The target is an archaeal VapC9 PIN-like domain-containing protein, with this sequence: MTQQIIIDACGWVAIIDAGINFEIELEHLLGNFELIVLPEITKELEKLNLKRARKNSLLLDLLAKKSNAIDYISHDLRHTDDIIYDLALNQNLAVLTVDKNLKMRLFKSGIDVIEVVQNNHLKLIEGL

The starting design is a 63-residue minibinder: MSARDKRLVALLKAKGGIPWQAYELFMEEKDPAKRKQLAKHAIDYLEDIGEYEIAEFFEKYAQ

The two are predicted to dock like this:
């Protein structure tokens, strides 16, 4: 069984800033996995890359190669966090994020959370 | 591949993480325009983290 995972924009930036091999780390935590990306996340990463003087263009290359893009229609949901939360509940995804509020919300709803620890590795927190 | 290139690839592999993923992505890409773009992006990343010697592997492909 392949575990699907979605990574928010700040989670991606934390991974690349820490130099983490996310494929090796995610395989150790999840076994066989599939990265899912939303258009909202790609747009956020593009905006962040412009603000960072295009320093993270390699991140966009890795995301394009290693992730499966999906169109997720979430009626009346406008905030990316709400879209991620709804998707994770409906499709049983794990979520990698560095946002403390999103992590708590996911955890309380029984969703597995992956976090960047000490800027050098990933840790799995199983949902309740 | 030259002796210098082999040494630089060994350094990329030893560094691991994003540098090694960049090398793998570059080696898999067959489109000359995308290979050049990947080389430029790899150089930008490697120089940002202070790995100027390793970045030299990509320089001839970025022109």
């Amino acid at each position: 069984m392949t575990q699907q995972i979605i990574i928010d924009a700040c989670g991606w930036v934390a991974i690349i800033d820490a130099g983490i091999n996310f494929e090796i780390e995610l395989e150790h935590l999840l076994g066989n996995f599939e990265l899912i990306v939303l258009p909202e996340i790609t747009k956020e990463l593009e905006k962040l890359n412009l603000k960072r003087a295009r320093k993270n263009s390699l991140l966009l290359d890795l995301l394009a190669k290693k992730s499966n893009a999906i169109d997720y229609i979430s009626h009346d949901l406008r905030h990316t966090d709400d879209i991620i939360y709804d998707l994770a509940l409906n499709q049983n995804l794990a979520v990698l994020t560095v946002d403390k509020n999103l992590k708590m919300r996911l955890f309380k709803s029984g969703i597995d959370v992956i976090e960047v620890v000490q800027n050098n590795h990933l840790k799995l927190i199983e949902g309740l | 591949m030259s002796a210098r290139d082999k040494r630089l690839v060994a350094l990329l592999k030893a560094k691991g993480g994003i540098p090694w993923q960049a090398y793998e992505l570059f080696m898999e890409e067959k489109d000359p325009a995308k290979r050049k773009q990947l080389a430029k992006h790899a150089i930008d990343y490697l120089e940002d983290i202070g790995e100027y010697e390793i970045a030299e592997f990509f320089e001839k492909y970025a022109q």

The site on the target combines hydrophobic helical residues (Ile16, Phe22, Leu58, Leu59 and Leu62) with polar and charged neighbors, including Glu23, Asp61, Lys65 and a loop from Arg54 to Asn56. The binder faces it with its second and third helices. All structures and binding effects here are computed, and none has been tested experimentally. Each variant is built on the current lead, the best design so far, and compared with it.

## Phenylalanine at 25

What happens when the binder's Leu25, in helix 2, changes to Phe? The modelled interaction gets much weaker. Leucine rests against the target's Asp61, Leu62 and Lys65, while the phenylalanine variant has no reliably predicted placement. A larger, rigid ring may not fit that space.

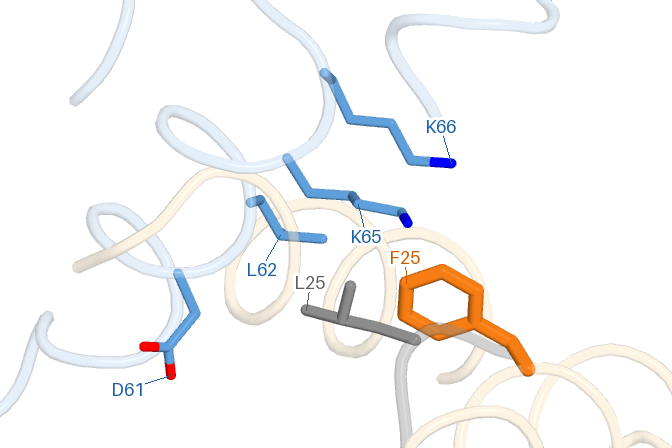
Leu25 to Phe, overlaid on the lead's pose near target Asp61, Leu62 and Lys65, with the old side chain gray, the new one orange and target residues blue. These views use one predicted model apiece and draw its polar contacts as dashes; the discussion ignores those that don't recur across predictions.

## Lysine at 21

How does Gln21 to Lys, also in binder helix 2, fare? Predicted affinity decreases. Glutamine lies against the target's Asn21 and Phe22 and hydrogen-bonds to its Glu23. Lysine forms a salt bridge with Glu23 and reaches Leu62, but gives up Asn21 and Phe22. An exposed charge pair apparently does not repay that loss.

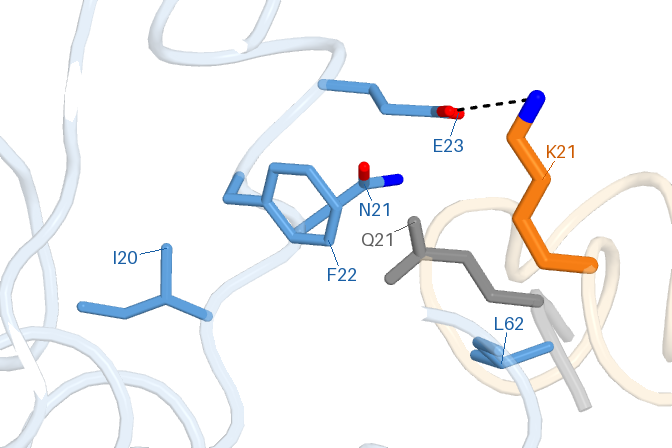
Gln21 to Lys, with target Asn21, Phe22, Glu23 and Leu62.

## Glycine at 22, phenylalanine at 45

What about Ala22 to Gly in binder helix 2, together with Tyr45 to Phe in helix 3? The modelled interaction gets much stronger, and this variant becomes the current lead.

Alanine sits against the target's Leu58, whereas glycine only grazes Leu58 and Leu62. Phenylalanine keeps tyrosine's contacts with target Ile16 and Leu58. Elsewhere, the binder's Ile18, Gln21 and Asp44 gain contacts with the target's Leu58, Leu62 and Lys55, respectively. Shedding a methyl and a hydroxyl may let the helices settle closer, but neither replacement can be credited alone.

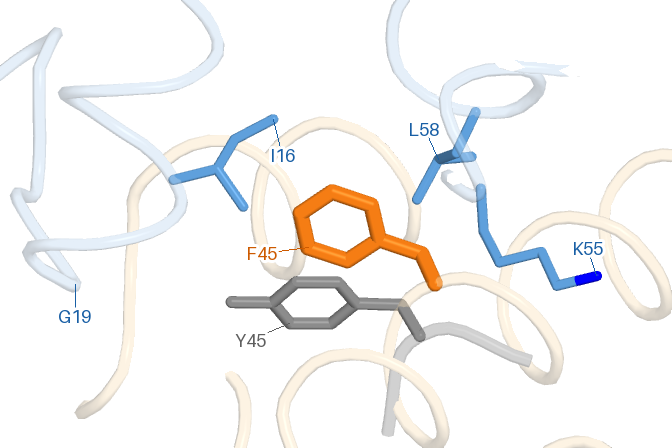
Tyr45 to Phe, with target Ile16, Gly19, Lys55 and Leu58.

## Methionine at 22

What does the binder's Gly22 to Met do? It is expected to hurt considerably. Glycine skims the target's Leu58 and Leu62, and with methionine there is no dependable model of the complex. What looks like a gap to fill may be a close approach with no room for a long side chain.

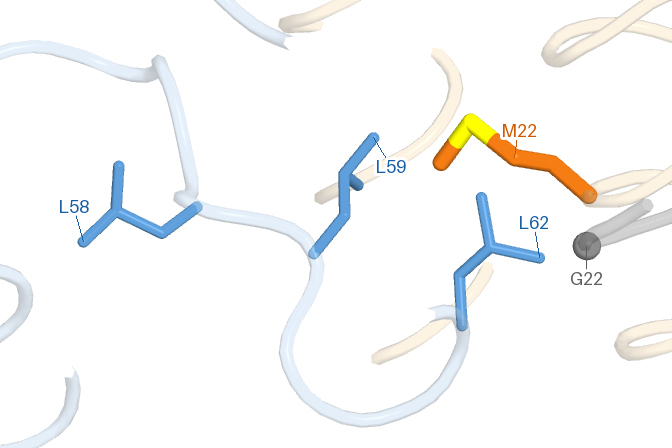
Gly22 to Met, with target Leu58, Leu59 and Leu62.

## Leucine at 28

Does Glu28 to Leu, in binder helix 2, make a difference? Predicted affinity decreases. Glu28 pairs with the target's Lys65 in the starting design, but has no lasting target contact in the current lead, and neither does leucine. Other contacts shift, with the target's Lys55 losing binder Asp44 and gaining a salt bridge to binder Asp48. These shifts do not clearly explain the result.

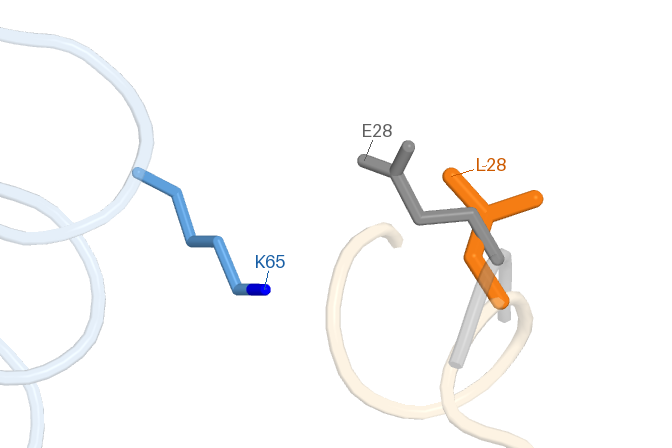
Glu28 to Leu, with target Lys65.

## Proline at 21, lysine at 48

How does the binder respond to Gln21 to Pro plus Asp48 to Lys, in helix 3? The modelled interaction weakens sharply. In the lead, Gln21 contacts the target's Phe22, Glu23 and Leu62, and Asp48 lies against its Lys55. The variant's placement is uncertain. Proline can disturb a helix and cannot donate glutamine's hydrogen bond, while lysine brings positive charge toward Lys55, so either could contribute.

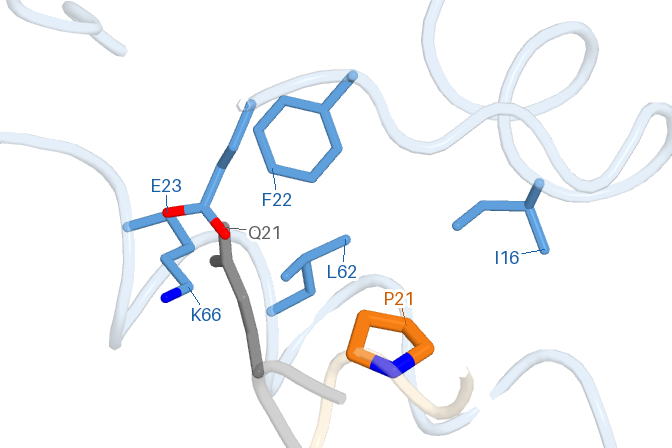
Gln21 to Pro, with target Phe22, Glu23 and Leu62.

## Aspartate at 41, lysine at 48

And if Asp48 to Lys comes with His41 to Asp, both in binder helix 3? The pair is expected to hurt badly. His41 rests on the target's Ser57 and Leu58 and hydrogen-bonds to its Asp61. No trustworthy arrangement emerges for the variant. An aspartate facing Asp61 would plausibly be repelled, although this pairing cannot separate the two replacements.

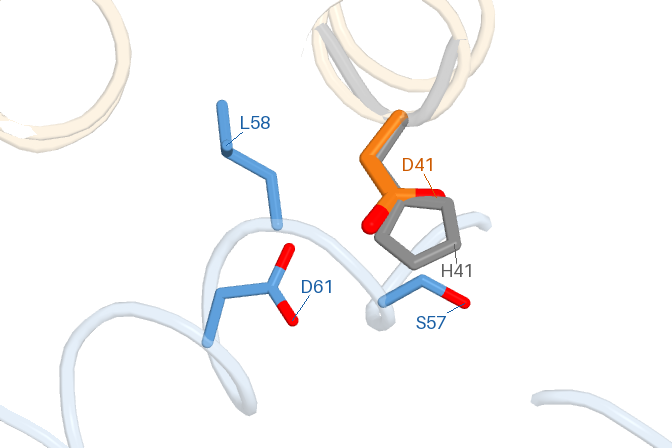
His41 to Asp, overlaid on the lead's pose near target Ser57, Leu58 and Asp61.

## Lysine at 45

What follows from changing the binder's Phe45 to Lys? Predicted affinity drops steeply. The ring's packing against target Ile16 and Leu58 disappears, and the binder docks differently. Lysine now forms a salt bridge with the target's Glu115, close to the like charge of its Lys123. This suggests that a positive side chain is poorly suited to the original spot.

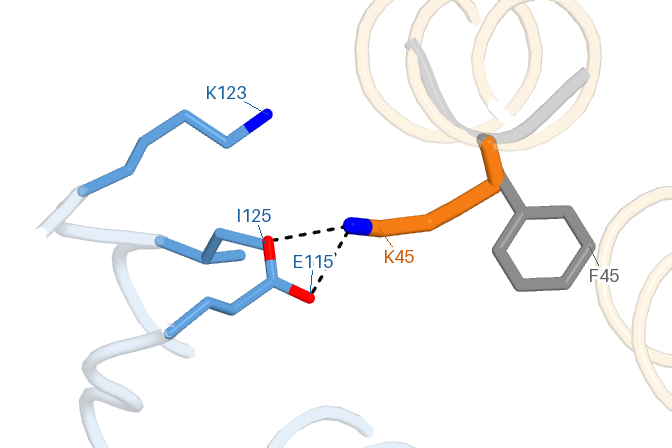
Phe45 to Lys, with the earlier binder overlaid on the variant's pose near target Glu115, Lys123 and Ile125.

## Proline at 21, glutamine at 49

What if Gln21 to Pro is paired with Ile49 to Gln, in binder helix 3? The modelled interaction gets far weaker. Ile49 only brushes the target's Ile16 in the lead, and the variant cannot be placed reliably. Proline is the more likely cause, since both variants carrying it behave this way, but it is never tried alone.

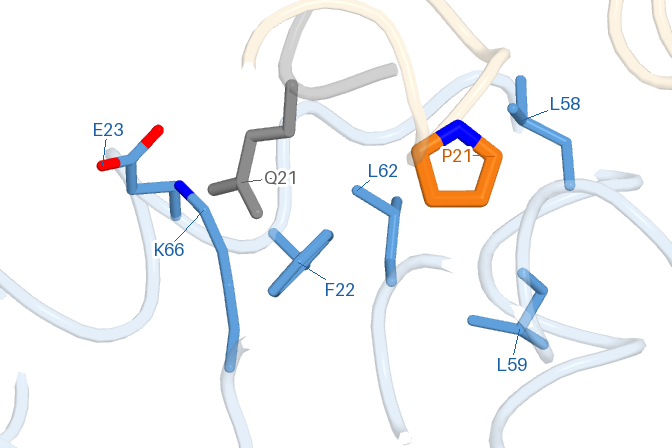
Gln21 to Pro, overlaid on the lead's pose near target Phe22, Glu23 and Leu62.

## Alanine at 25

How does the binder's Leu25 to Ala compare? It is expected to hurt. Alanine still touches the target's Lys65 but no longer reaches Asp61 or Leu62, and binder Ile18 loses Leu62 as well. A new salt bridge from binder Glu29 to target Lys65 seems insufficient to replace the packing.

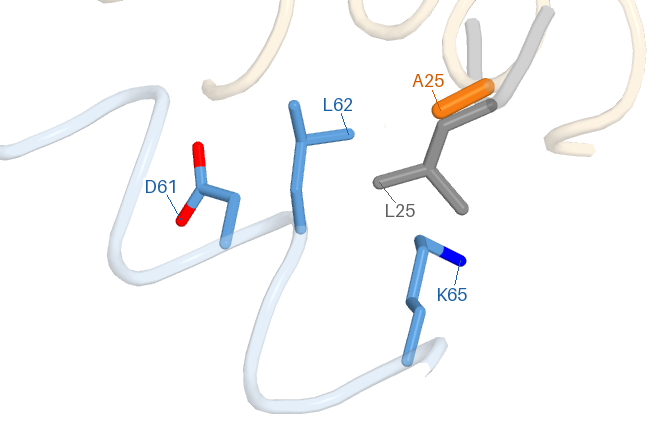
Leu25 to Ala, with target Asp61, Leu62 and Lys65.

## Aspartate at 45

What is the effect of Phe45 to Asp in the binder? Predicted affinity increases greatly. This variant, which retains Gly22, becomes the current lead.

Phenylalanine packs against the target's Ile16 and Leu58. Aspartate leaves Ile16, lies against Lys55, Ser57 and Leu58, and hydrogen-bonds to the backbone of Ser57 and Leu58. Those residues begin a target helix, where free backbone NH groups welcome a negative charge. Aspartate probably caps that helix, which neither the aromatic side chains nor lysine would do as well.

The binder's Gln21 also gains hydrogen bonds to target Asn21 and the backbone of Phe22, while binder Ile18 loses contact with target Ile16 and Leu62.

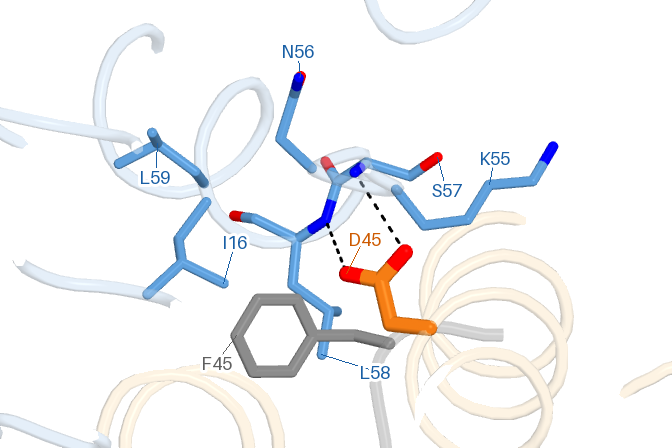
Phe45 to Asp, with target Ile16, Lys55, Ser57 and Leu58.

## Asparagine at 25

What happens with Leu25 to Asn in the binder? The modelled interaction gets much weaker. Asparagine keeps contact with the target's Leu62 and hydrogen-bonds to Lys65, but loses Asp61. The binder's His41 and Ala42 also come away from target Leu58. Together with the phenylalanine and alanine results, this suggests that both leucine's size and its hydrophobicity matter.

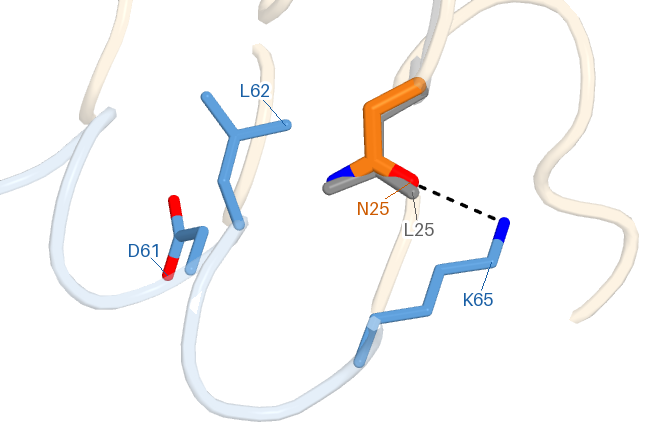
Leu25 to Asn, with target Asp61, Leu62 and Lys65.

## Lysine at 41

How does the binder's His41 to Lys turn out? Predicted affinity falls sharply. Lysine trades histidine's hydrogen bond to target Asp61 for a salt bridge, and touches Asn56 instead of Ser57. Meanwhile, binder Ile18 and Ala42 lose target Leu58, and binder Asp45 loses its packing against Ser57. The compact ring appears to support the surrounding fit in a way that a flexible, charged chain does not.

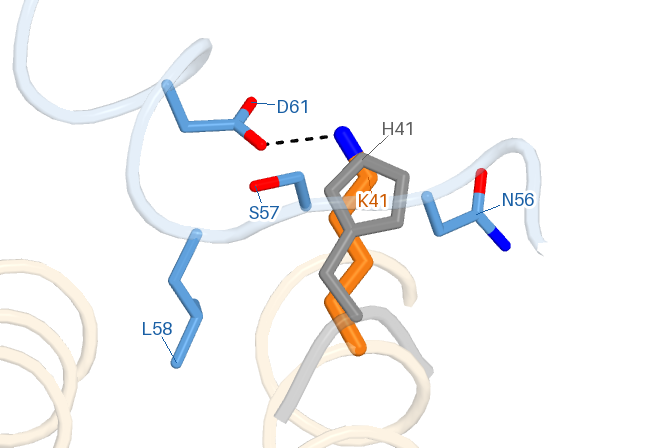
His41 to Lys, with target Asn56, Ser57, Leu58 and Asp61.

## Leucine at 19, serine at 21

What comes of Pro19 to Leu with Gln21 to Ser, both in binder helix 2? They are expected to hurt substantially. Position 19 only grazes the target's Leu58 with either side chain. Serine keeps the hydrogen bond to target Glu23 and the contact with Leu62, but loses Asn21 and Phe22. Its shorter reach is a plausible cause, although removing proline could also alter the helix.

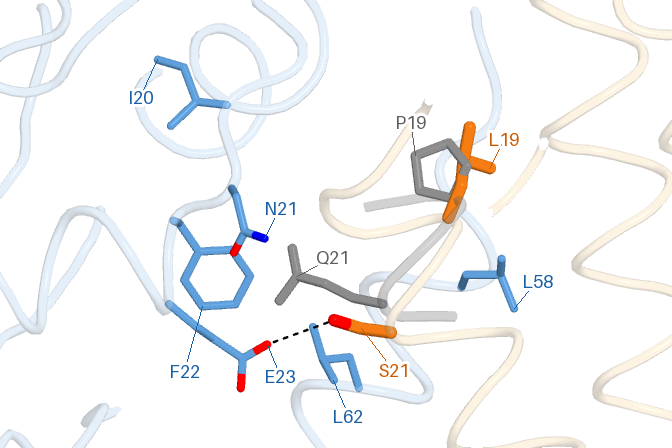
Pro19 to Leu and Gln21 to Ser, with target Asn21, Phe22, Glu23, Leu58 and Leu62.

## Lysine at 48

What does the binder's Asp48 to Lys do alone? Predicted affinity is essentially unchanged, and the lead keeps Asp48. Both side chains lie against the target's Lys55, and the hydrogen bond moves from the backbone of Lys55 to that of target Arg52. This tolerance points toward Pro21 and Asp41 as the problems in the earlier pairs, though those were built on a different lead.

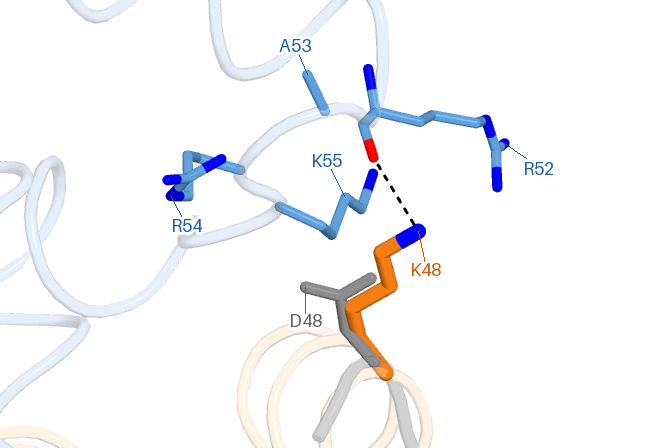
Asp48 to Lys, with target Arg52, Ala53, Arg54 and Lys55.

## Methionine at 21

How about the binder's Gln21 to Met? The modelled interaction gets weaker. Methionine touches the same target residues, Asn21, Phe22, Glu23 and Leu62, but makes none of glutamine's hydrogen bonds. Similar length is apparently not enough without the amide.

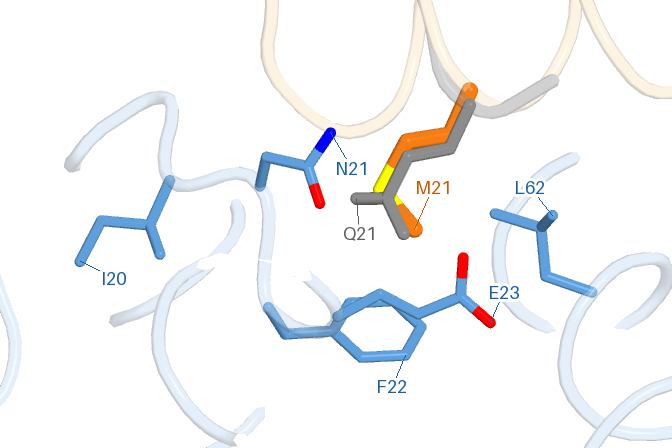
Gln21 to Met, with target Asn21, Phe22, Glu23 and Leu62.

## Leucine at 18

Does Ile18 to Leu, in binder helix 2, change anything? Predicted affinity decreases. Isoleucine packs against the target's Phe22, Leu58 and Leu59. Leucine keeps the latter two and adds Ile16, Asn56 and Leu62, but loses Phe22. Binder Gln21 also loses its hydrogen bond to the Phe22 backbone. Touching more residues may matter less than preserving that local fit.

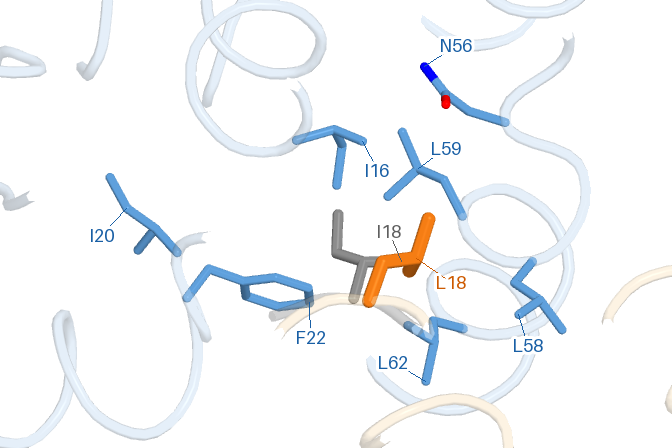
Ile18 to Leu, with target Ile16, Phe22, Asn56, Leu58, Leu59 and Leu62.

## What the target wants

The best design carries Ala22 to Gly and Tyr45 to Asp, the latter by way of phenylalanine. It has a confidently modelled interface and much higher predicted affinity than the start.

Its sequence is: MSARDKRLVALLKAKGGIPWQGYELFMEEKDPAKRKQLAKHAIDDLEDIGEYEIAEFFEKYAQ

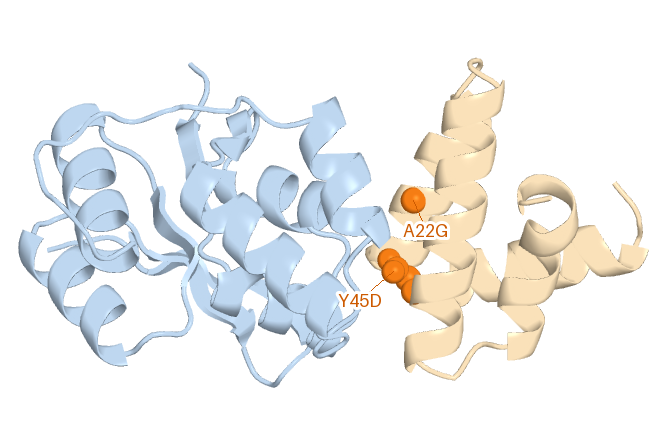
The final complex, with the target pale blue, the binder pale orange and side chains that differ from the start as orange spheres.

On binder helix 2, the predictions favor branched hydrophobic side chains of a particular shape: Ile18 against the target's Phe22, Leu58 and Leu59, and Leu25 against its Asp61, Leu62 and Lys65. Between them, binder position 21 does best with glutamine, whose amide hydrogen-bonds along the target's Asn21 to Glu23. Binder position 22 appears to need very little bulk.

On helix 3, they favor Asp45 at the backbone of the target's Ser57 and Leu58, with His41 beside target Asp61. Binder position 48 accepts either aspartate or lysine in this setting.

The predictions argue against lysine at binder positions 21, 41 and 45, a long side chain at 22, and replacing Glu28 with leucine. Proline at 21 and aspartate at 41 are also suspect, though seen only in pairs. Overall, they favor close packing and well-placed hydrogen bonds over salt bridges gained at the expense of that fit.